A tryptophan, its broad indole ring offering both a packing surface and a hydrogen bond donor, sits on a helix of the target, a winged helix-turn-helix domain-containing protein from Rothia. A second tryptophan, a tyrosine and several charged side chains share the site.

Target sequence: MSPEPVLSEPSPLPKLHEFMPAVLSYLSDGSVRTSKEIRSAVAEALGLSSRQLAAKLPSGRLVYADRTYWAYKYLEQWGAVKSPQHAHFVIMDKGRGLMVGMHYRRGGCQ

The starting design, a 64-residue minibinder with two helices joined by a loop: NKKEEKEKLLKLAFAVTDIGEEIRNKFSSNSGSEDSPSYKIFEKIFMKIFVKLMDKVVEVEKKQ

Modelled complex:
Amino acid sequence: MSPEPVLSEPSPLPKLHEFMPAVLSYLSDGSVRTSKEIRSAVAEALGLSSRQLAAKLPSGRLVYADRTYWAYKYLEQWGAVKSPQHAHFVIMDKGRGLMVGMHYRRGGCQ
Amino acid sequence: NKKEEKEKLLKLAFAVTDIGEEIRNKFSSNSGSEDSPSYKIFEKIFMKIFVKLMDKVVEVEKKQ
């Protein structure tokens, strides 16, 4: 047995578009959530390790935080979520439909 | 086939977001500025393309 079993972490982090289902899932109960709550909940839902949470973009911004931000900004631009007040977000009907299309189970749409 | 069309559109929409991130990172690391007018125009274009692709996905789903 190798004396240095290094904990193998999933690397690289999920792609930006992979953060979108986690955002929609967290918001799926219709609650209004803050941007900070979304970031924390998505990191937990994706099972990000301490190394992944600490990873930085060339700009110095945290990768996971930046990808979460852009995930909900793209969704907001399309109308999957809306911002009823500064830094708060809530799911819309388009977002519920997209969440179903992004999951493995697509058969519930009859 | 409409299922293939929907899957292609979704893959394109996802690729738009992933490519947009790559370009954003290049502006930040290559002495470019995220505040540059060229980057801001690029970001707006990518958002518009994503929206158009996603609207088309919904259209394809609704047309039987």
């Amino acid at each position: 047995m190798s004396p240095e079993p290094v904990l193998s972490e999933p690397s690289p982090l999920p792609k930006l578009h992979e953060f979108m289902p986690a955002v929609l899932s967290y918001l799926s109960d219709g609650s209004v959530r803050t941007s900070k709550e979304i970031r924390s909940a998505v990191a937990e839902a994706l099972g990000l390790s301490s190394r992944q949470l600490a990873a930085k973009l060339p700009s110095g911004r945290l990768v996971y935080a930046d990808r979460t931000y852009w995930a909900y900004k793209y969704l907001e631009q399309w109308g999957a979520v809306k911002s009823p007040q500064h830094a708060h977000f809530v799911i819309m009907d388009k977002g519920r439909g997209l969440m179903v299309g992004m999951h493995y189970r697509r058969g519930g749409c009859q | 086939n409409k299922k293939e069309e929907k899957e292609k559109l979704l893959k394109l929409a996802f690729a738009v977001t992933d490519i947009g991130e790559e370009i954003r990172n290049k502006f930040s690391s290559n002495s470019g500025s995220e505040d540059s007018p060229s980057y801001k125009i690029f970001e707006k274009i990518f958002m518009k393309i994503f929206v158009k692709l996603m609207d088309k996905v919904v259209e394809v789903e609704k047309k039987q």

All structures and binding effects here come from calculation, not experiment. Each trial alters the template, meaning the best design so far. Target residues are labelled as such, and all others belong to the binder.

The first trial puts valine in place of Leu10, glutamine in place of Glu34 and leucine in place of Val51. The predicted outcome for engagement of the target is a loss. Val10 reaches target Met102 and Leu51 still meets target Gln77 and Trp78, but the loop loses its salt bridge to target Arg61, and Met47 leaves target Trp70 and Lys73. No single replacement can be blamed.

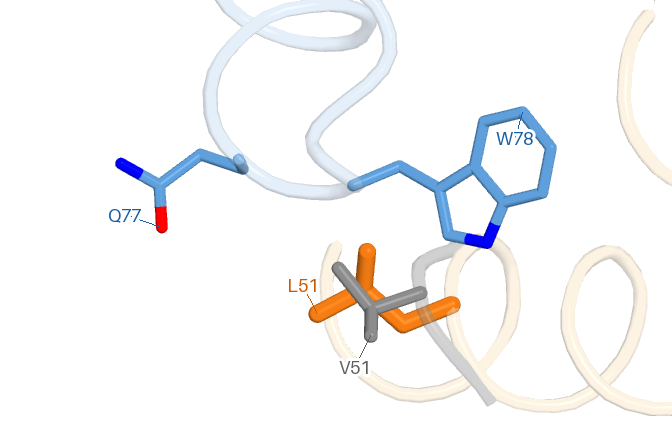
Leucine (orange) in place of Val51 (gray), with target Gln77 and Trp78 (blue). Throughout, dashed lines are the polar contacts of just the one model drawn; the description keeps to bonds found in a majority of the models.

With tryptophan in place of Thr17 and alanine in place of Glu21, the binder is predicted to grip the target far worse. In the template's first helix, Thr17 rests against target Met20 and Tyr74 while Glu21 pairs with target Arg67. The variant cannot be placed reliably, so crowding and a lost charge pair are only possible causes.

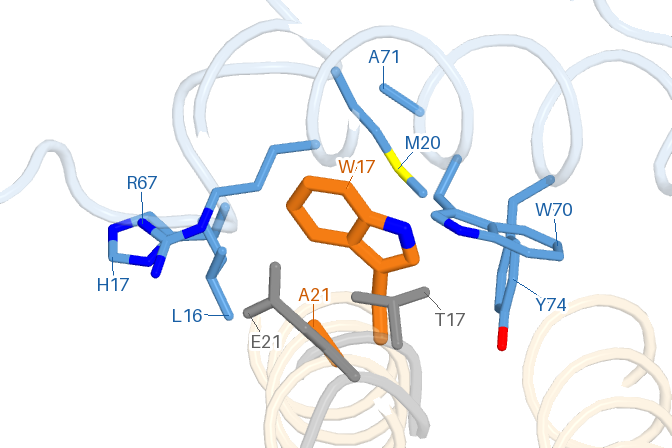
Tryptophan and alanine in place of Thr17 and Glu21, with target Met20, Arg67 and Tyr74.

The variant with tryptophan in place of Asp18, phenylalanine in place of Arg24 and isoleucine in place of Val58 shows a loss in computed affinity. Positions 24 and 58 keep their partners. Asp18, however, hydrogen bonds to the side chain and backbone of target His17, whereas Trp18, lacking acceptor oxygens, merely leans on target Lys15.

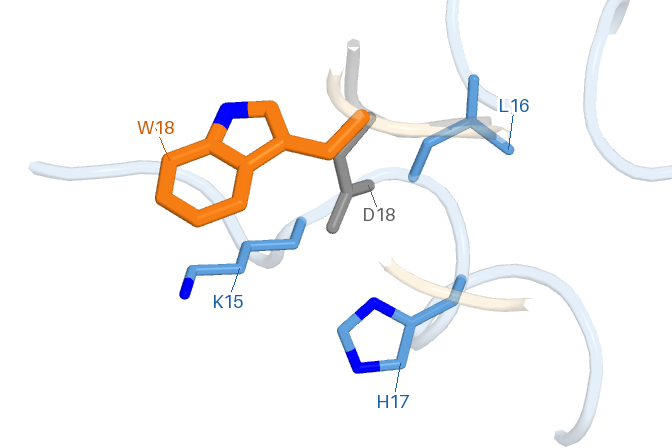
Tryptophan in place of Asp18, with target Lys15, Leu16 and His17.

With leucine in place of Phe14 and serine in place of Asp18, predicted binding weakens sharply. Leu14 keeps target His17 but loses target Met102, and the short serine forms neither of the aspartate's hydrogen bonds. Their loss may again contribute.

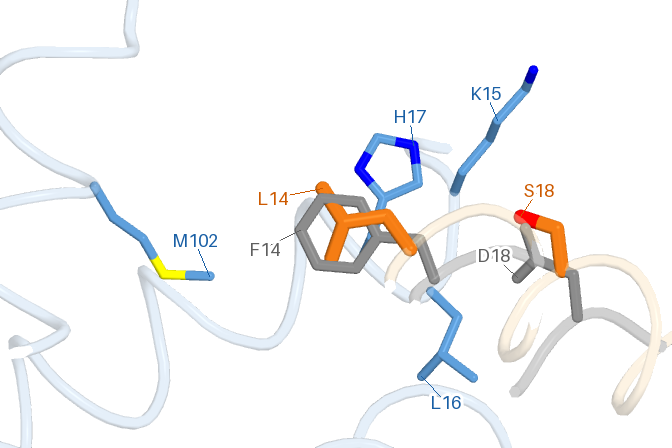
Leucine and serine in place of Phe14 and Asp18, with target His17 and Met102.

Putting glutamate in place of Leu10, aspartate in place of Glu21 and phenylalanine in place of Val51 yields a binder expected to grip much less firmly than the template. The salt bridge to target Arg67 and the packing at position 51 both survive, and Leu10 only grazes target Leu98 to begin with. The contacts do not explain the drop.

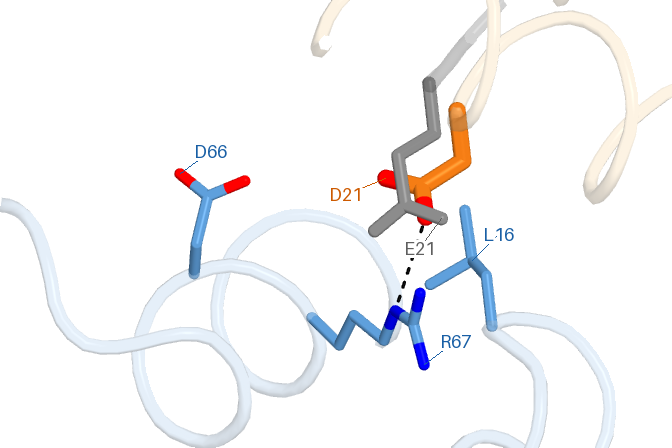
Aspartate in place of Glu21, with target Leu16, Asp66 and Arg67.

For arginine in place of both Glu21 and Phe50, with lysine in place of Glu34, the predicted outcome is a large loss. No dependable complex emerges. Plausibly, the reversed charges repel their former partners, target Arg67 and Arg61, while arginine suits target Met20, Tyr74 and Trp78 less well than the phenyl ring does.

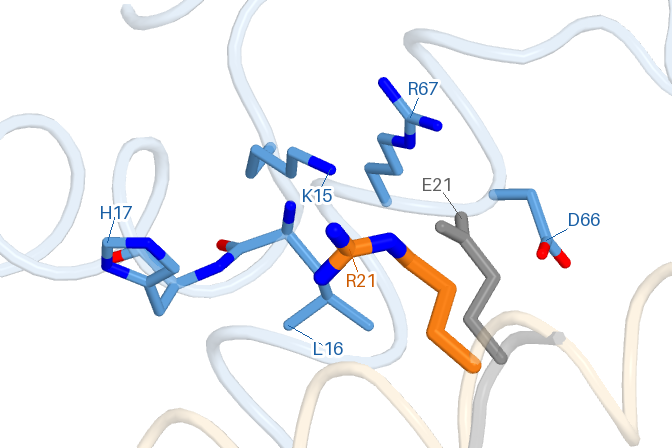
Arginine in place of Glu21, laid onto the template's pose, with target Asp66 and Arg67.

With proline in place of Asn25 and phenylalanine in place of Glu43, the modelled binder grips worse. Position 43 still meets target Trp70, and only a faint contact with target Leu57 disappears. Proline, which cannot donate a backbone hydrogen bond, may disturb the first helix.

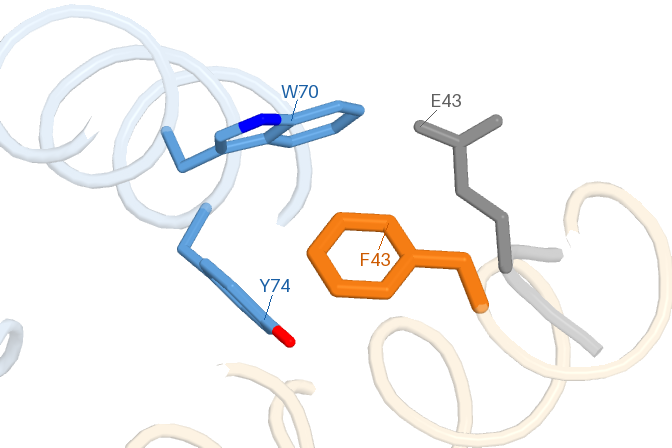
Phenylalanine in place of Glu43, with target Trp70 and Tyr74.

The variant with methionine in place of Phe14 and glutamine in place of Ser28 shows essentially no change in predicted affinity. Flexible, nonpolar methionine covers target His17 and Met102 as the ring does, and position 28 still only brushes target Ser59. The template is kept.

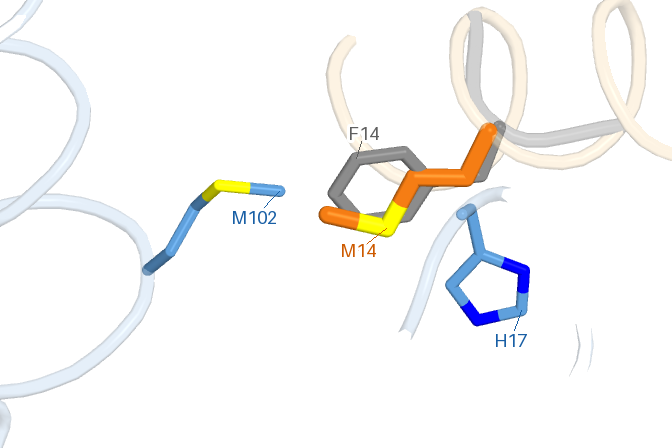
Methionine in place of Phe14, with target His17 and Met102.

With lysine in place of both Phe14 and Glu43, and threonine in place of Glu34, predicted binding holds about steady. The lysines retain packing against target His17 and Trp70, but contact with target Met102 and the salt bridge to target Arg61 vanish, suggesting that neither is essential. The starting design remains the template.

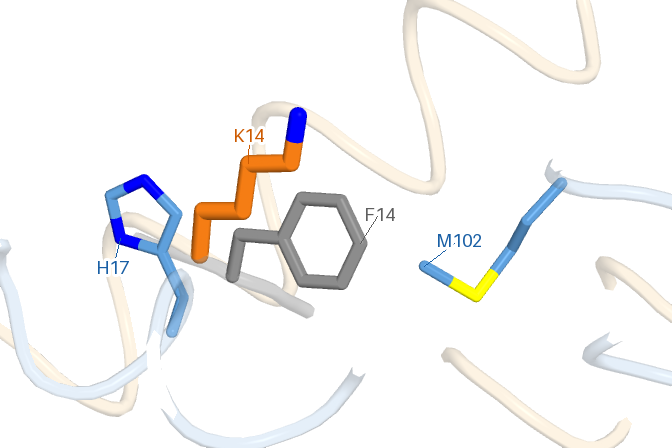
Lysine in place of Phe14, with target His17 and Met102.

Arginine in place of both Lys3 and Ser28, with serine in place of Phe46, yields a binder predicted to grip more firmly. Where Ser28 hardly reaches the target, the long Arg28 forms a salt bridge with target Asp66 and lies against target Arg61 despite their like charges. Asn25 also gains target Leu57. Arg3 and Ser46 make only glancing contacts, so the new bridge is a plausible but unisolated cause. All three replacements enter the template.

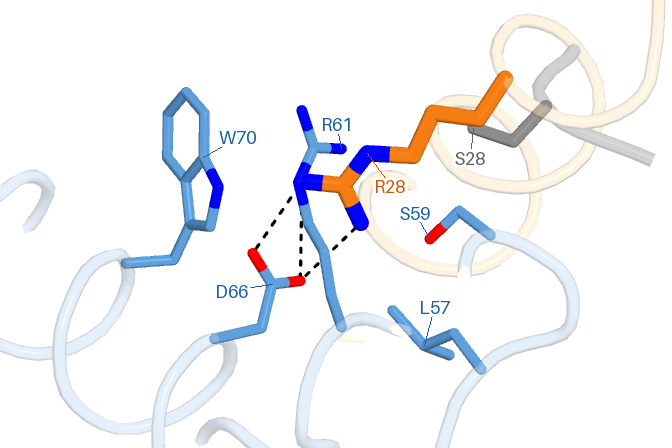
Arginine in place of Ser28, with target Leu57, Arg61 and Asp66.

For glutamine in place of both Glu34 and Phe50, with phenylalanine in place of Glu43, the computed outcome is a large loss. On the second helix, Gln50 keeps target Tyr74 but loses target Met20, while Phe43 stays against target Trp70. Target Arg61 loses both its salt bridge and its packing with Arg28. Poorer nonpolar packing may contribute.

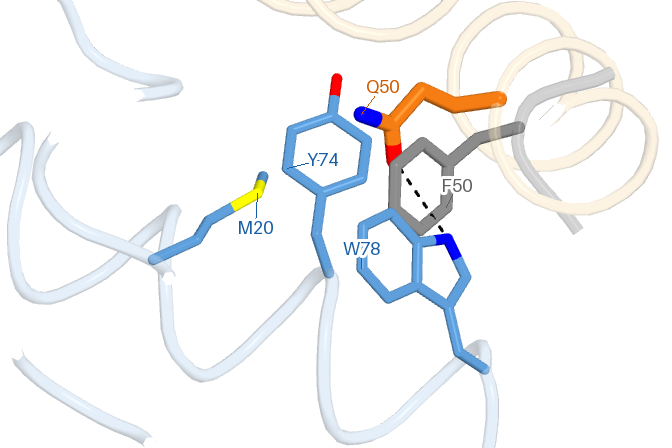
Glutamine in place of Phe50, with target Met20, Tyr74 and Trp78.

With isoleucine in place of Arg3 and tyrosine in place of Arg28, the binder is expected to grip about the same. Ile3 has no lasting contact, and Tyr28 settles against target Pro58 and Ser59, perhaps making up for the lost salt bridge. Neither replacement is adopted.

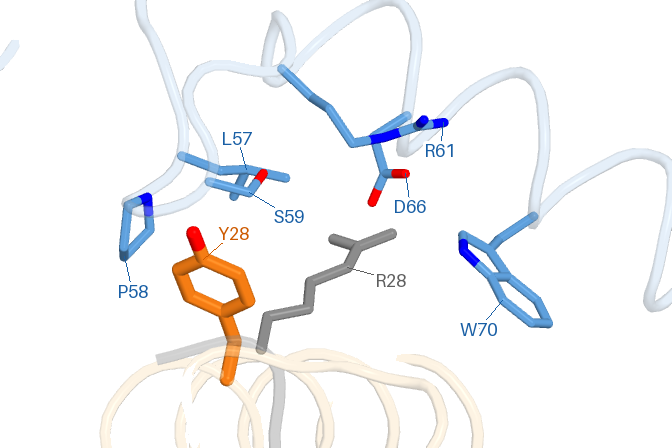
Tyrosine in place of Arg28, with target Pro58, Ser59 and Asp66.

The variant with leucine in place of Glu21 and arginine in place of Val58 shows a loss in predicted affinity. Leu21 touches target Leu16 and Arg67 but cannot form the glutamate's salt bridge. Arg58 comes up against target Lys94, whose bridge to Asp55 disappears. The added packing apparently fails to repay the lost charge pairs.

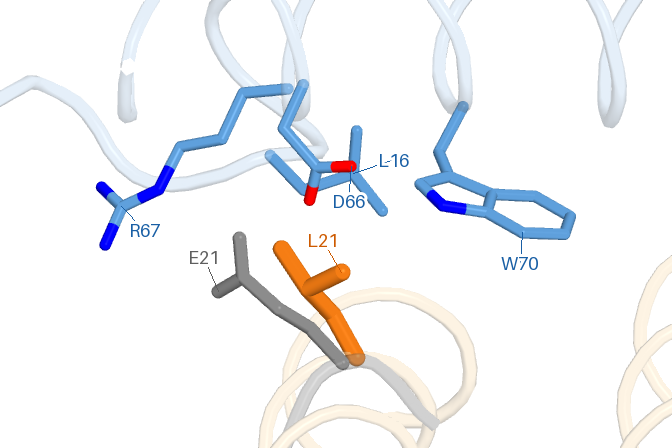
Leucine in place of Glu21, with target Leu16, Asp66 and Arg67.

With tryptophan in place of Glu34, proline in place of Phe50 and asparagine in place of Asp55, modelled binding weakens greatly. Salt bridges to target Arg61 and Lys94 go, as do the hydrogen bond from position 55 to target Trp78 and the packing of position 50 against target Met20. Proline may also distort the second helix.

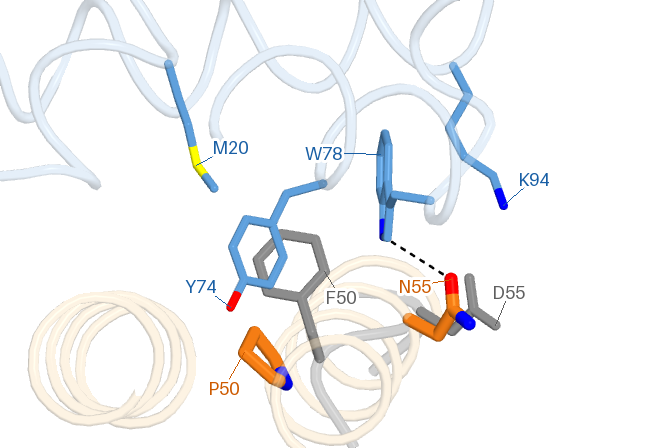
Proline and asparagine in place of Phe50 and Asp55, with target Met20, Trp78 and Lys94.

Putting methionine in place of Arg24 and aspartate in place of Arg28 yields a binder predicted to grip less firmly. Met24 loses target Trp70, against whose indole an arginine can lie favorably. Asp28, short and negative, cannot pair with target Asp66 and finds no other steady partner.

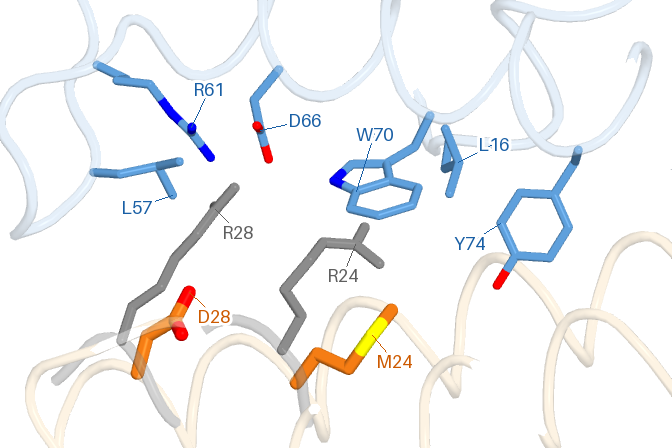
Methionine and aspartate in place of Arg24 and Arg28, with target Arg61, Asp66 and Trp70.

For glycine in place of Ser33 and threonine in place of Phe50, the predicted outcome is an improvement. Thr50 exchanges the ring's contacts with target Met20 and Tyr74 for packing and a hydrogen bond to target Trp78, a pairing suited to its methyl and hydroxyl groups. Leu10, Phe14 and Thr17 gain target Gly101, Met20 and Trp78 respectively, although contacts with target Leu57 and Arg61 lapse. The smaller side chain may let the helices settle differently, but Gly33, which has no steady target contact, could also act through the loop. Both replacements join the template.

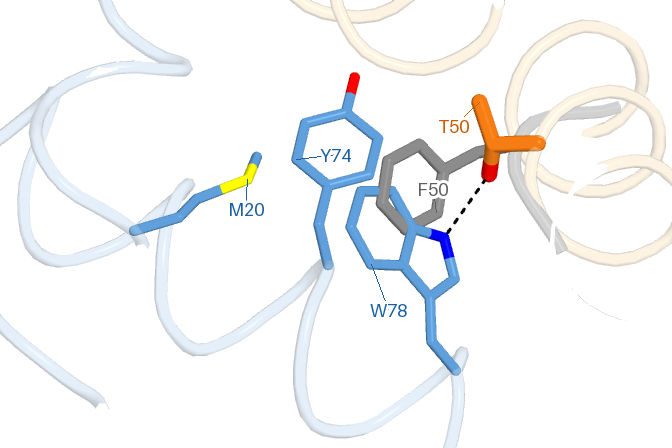
Threonine in place of Phe50, with target Met20, Tyr74 and Trp78.

With glutamate in place of Arg28 and arginine in place of Glu61, the modelled binder grips worse. Glu28 trades target Asp66 for a salt bridge to target Arg61 and a hydrogen bond to target Ser59. Binder position 61 still only skims target Gly97, but Asp55 and Val58 both lose target Lys94, which may outweigh the gains.

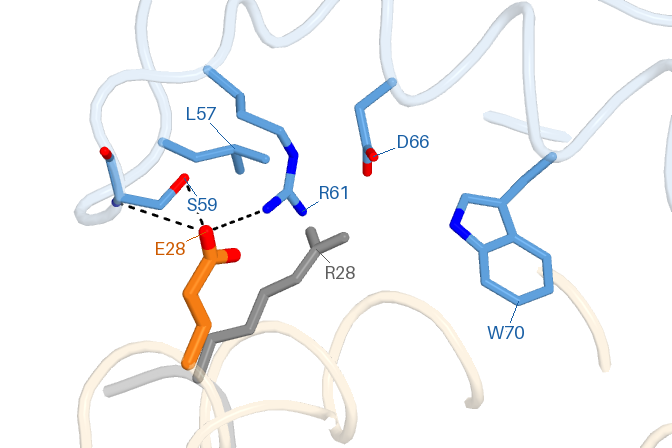
Glutamate in place of Arg28, with target Ser59, Arg61 and Asp66.

The variant with alanine in place of Ser29, tryptophan in place of Glu43 and arginine in place of Glu61 shows a loss in computed affinity. Ala29 loses a faint contact with target Pro58, and Trp43 adds target Tyr74 but forfeits a salt bridge to target Lys73. The new arginine hydrogen bonds to the backbone of target Gly97, yet target Lys94 is again released. Lost charge pairs are a possible cause.

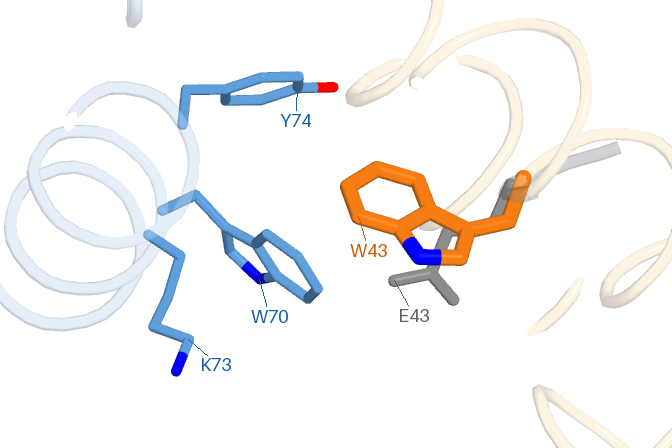
Tryptophan in place of Glu43, with target Trp70, Lys73 and Tyr74.

The best design overall comes from the sixteenth trial and carries Arg3, Arg28, Gly33, Ser46 and Thr50. It is predicted to bind better than the start, with a confidently modelled interface.

Final sequence: NKREEKEKLLKLAFAVTDIGEEIRNKFRSNSGGEDSPSYKIFEKISMKITVKLMDKVVEVEKKQ

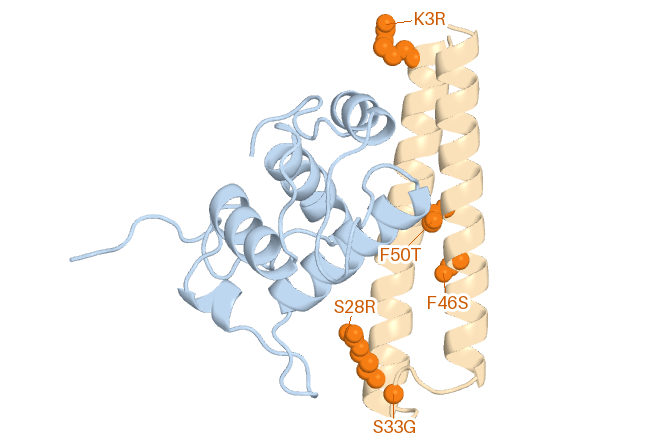
The final complex, with the target pale blue, the binder pale orange and side chains that differ from the start as orange spheres.

The predictions favor a binder that combines packing on the target's aromatic residues with well-placed polar partners. On the first helix, that means phenylalanine or a long side chain at 14, compact threonine at 17, aspartate at 18 for target His17, glutamate at 21 for target Arg67, and arginine at 24 for target Trp70. Position 28 takes arginine for target Asp66, or tyrosine for the nearby target loop. On the second helix, they favor Thr50 and Met54 against target Trp78, nonpolar Met47 and Val51 beside target Gln77, and Asp55 for target Lys94. Glu43 pairs with target Lys73, though lysine there appears tolerated in an earlier template.

The predictions disfavor designs with proline in either helix, bulk at 17, an acid at 28, an aromatic ring at 43, arginine or glutamine at 50, or the loss of Asp18 or Glu21. Because every trial combines replacements, each of these preferences remains an inference.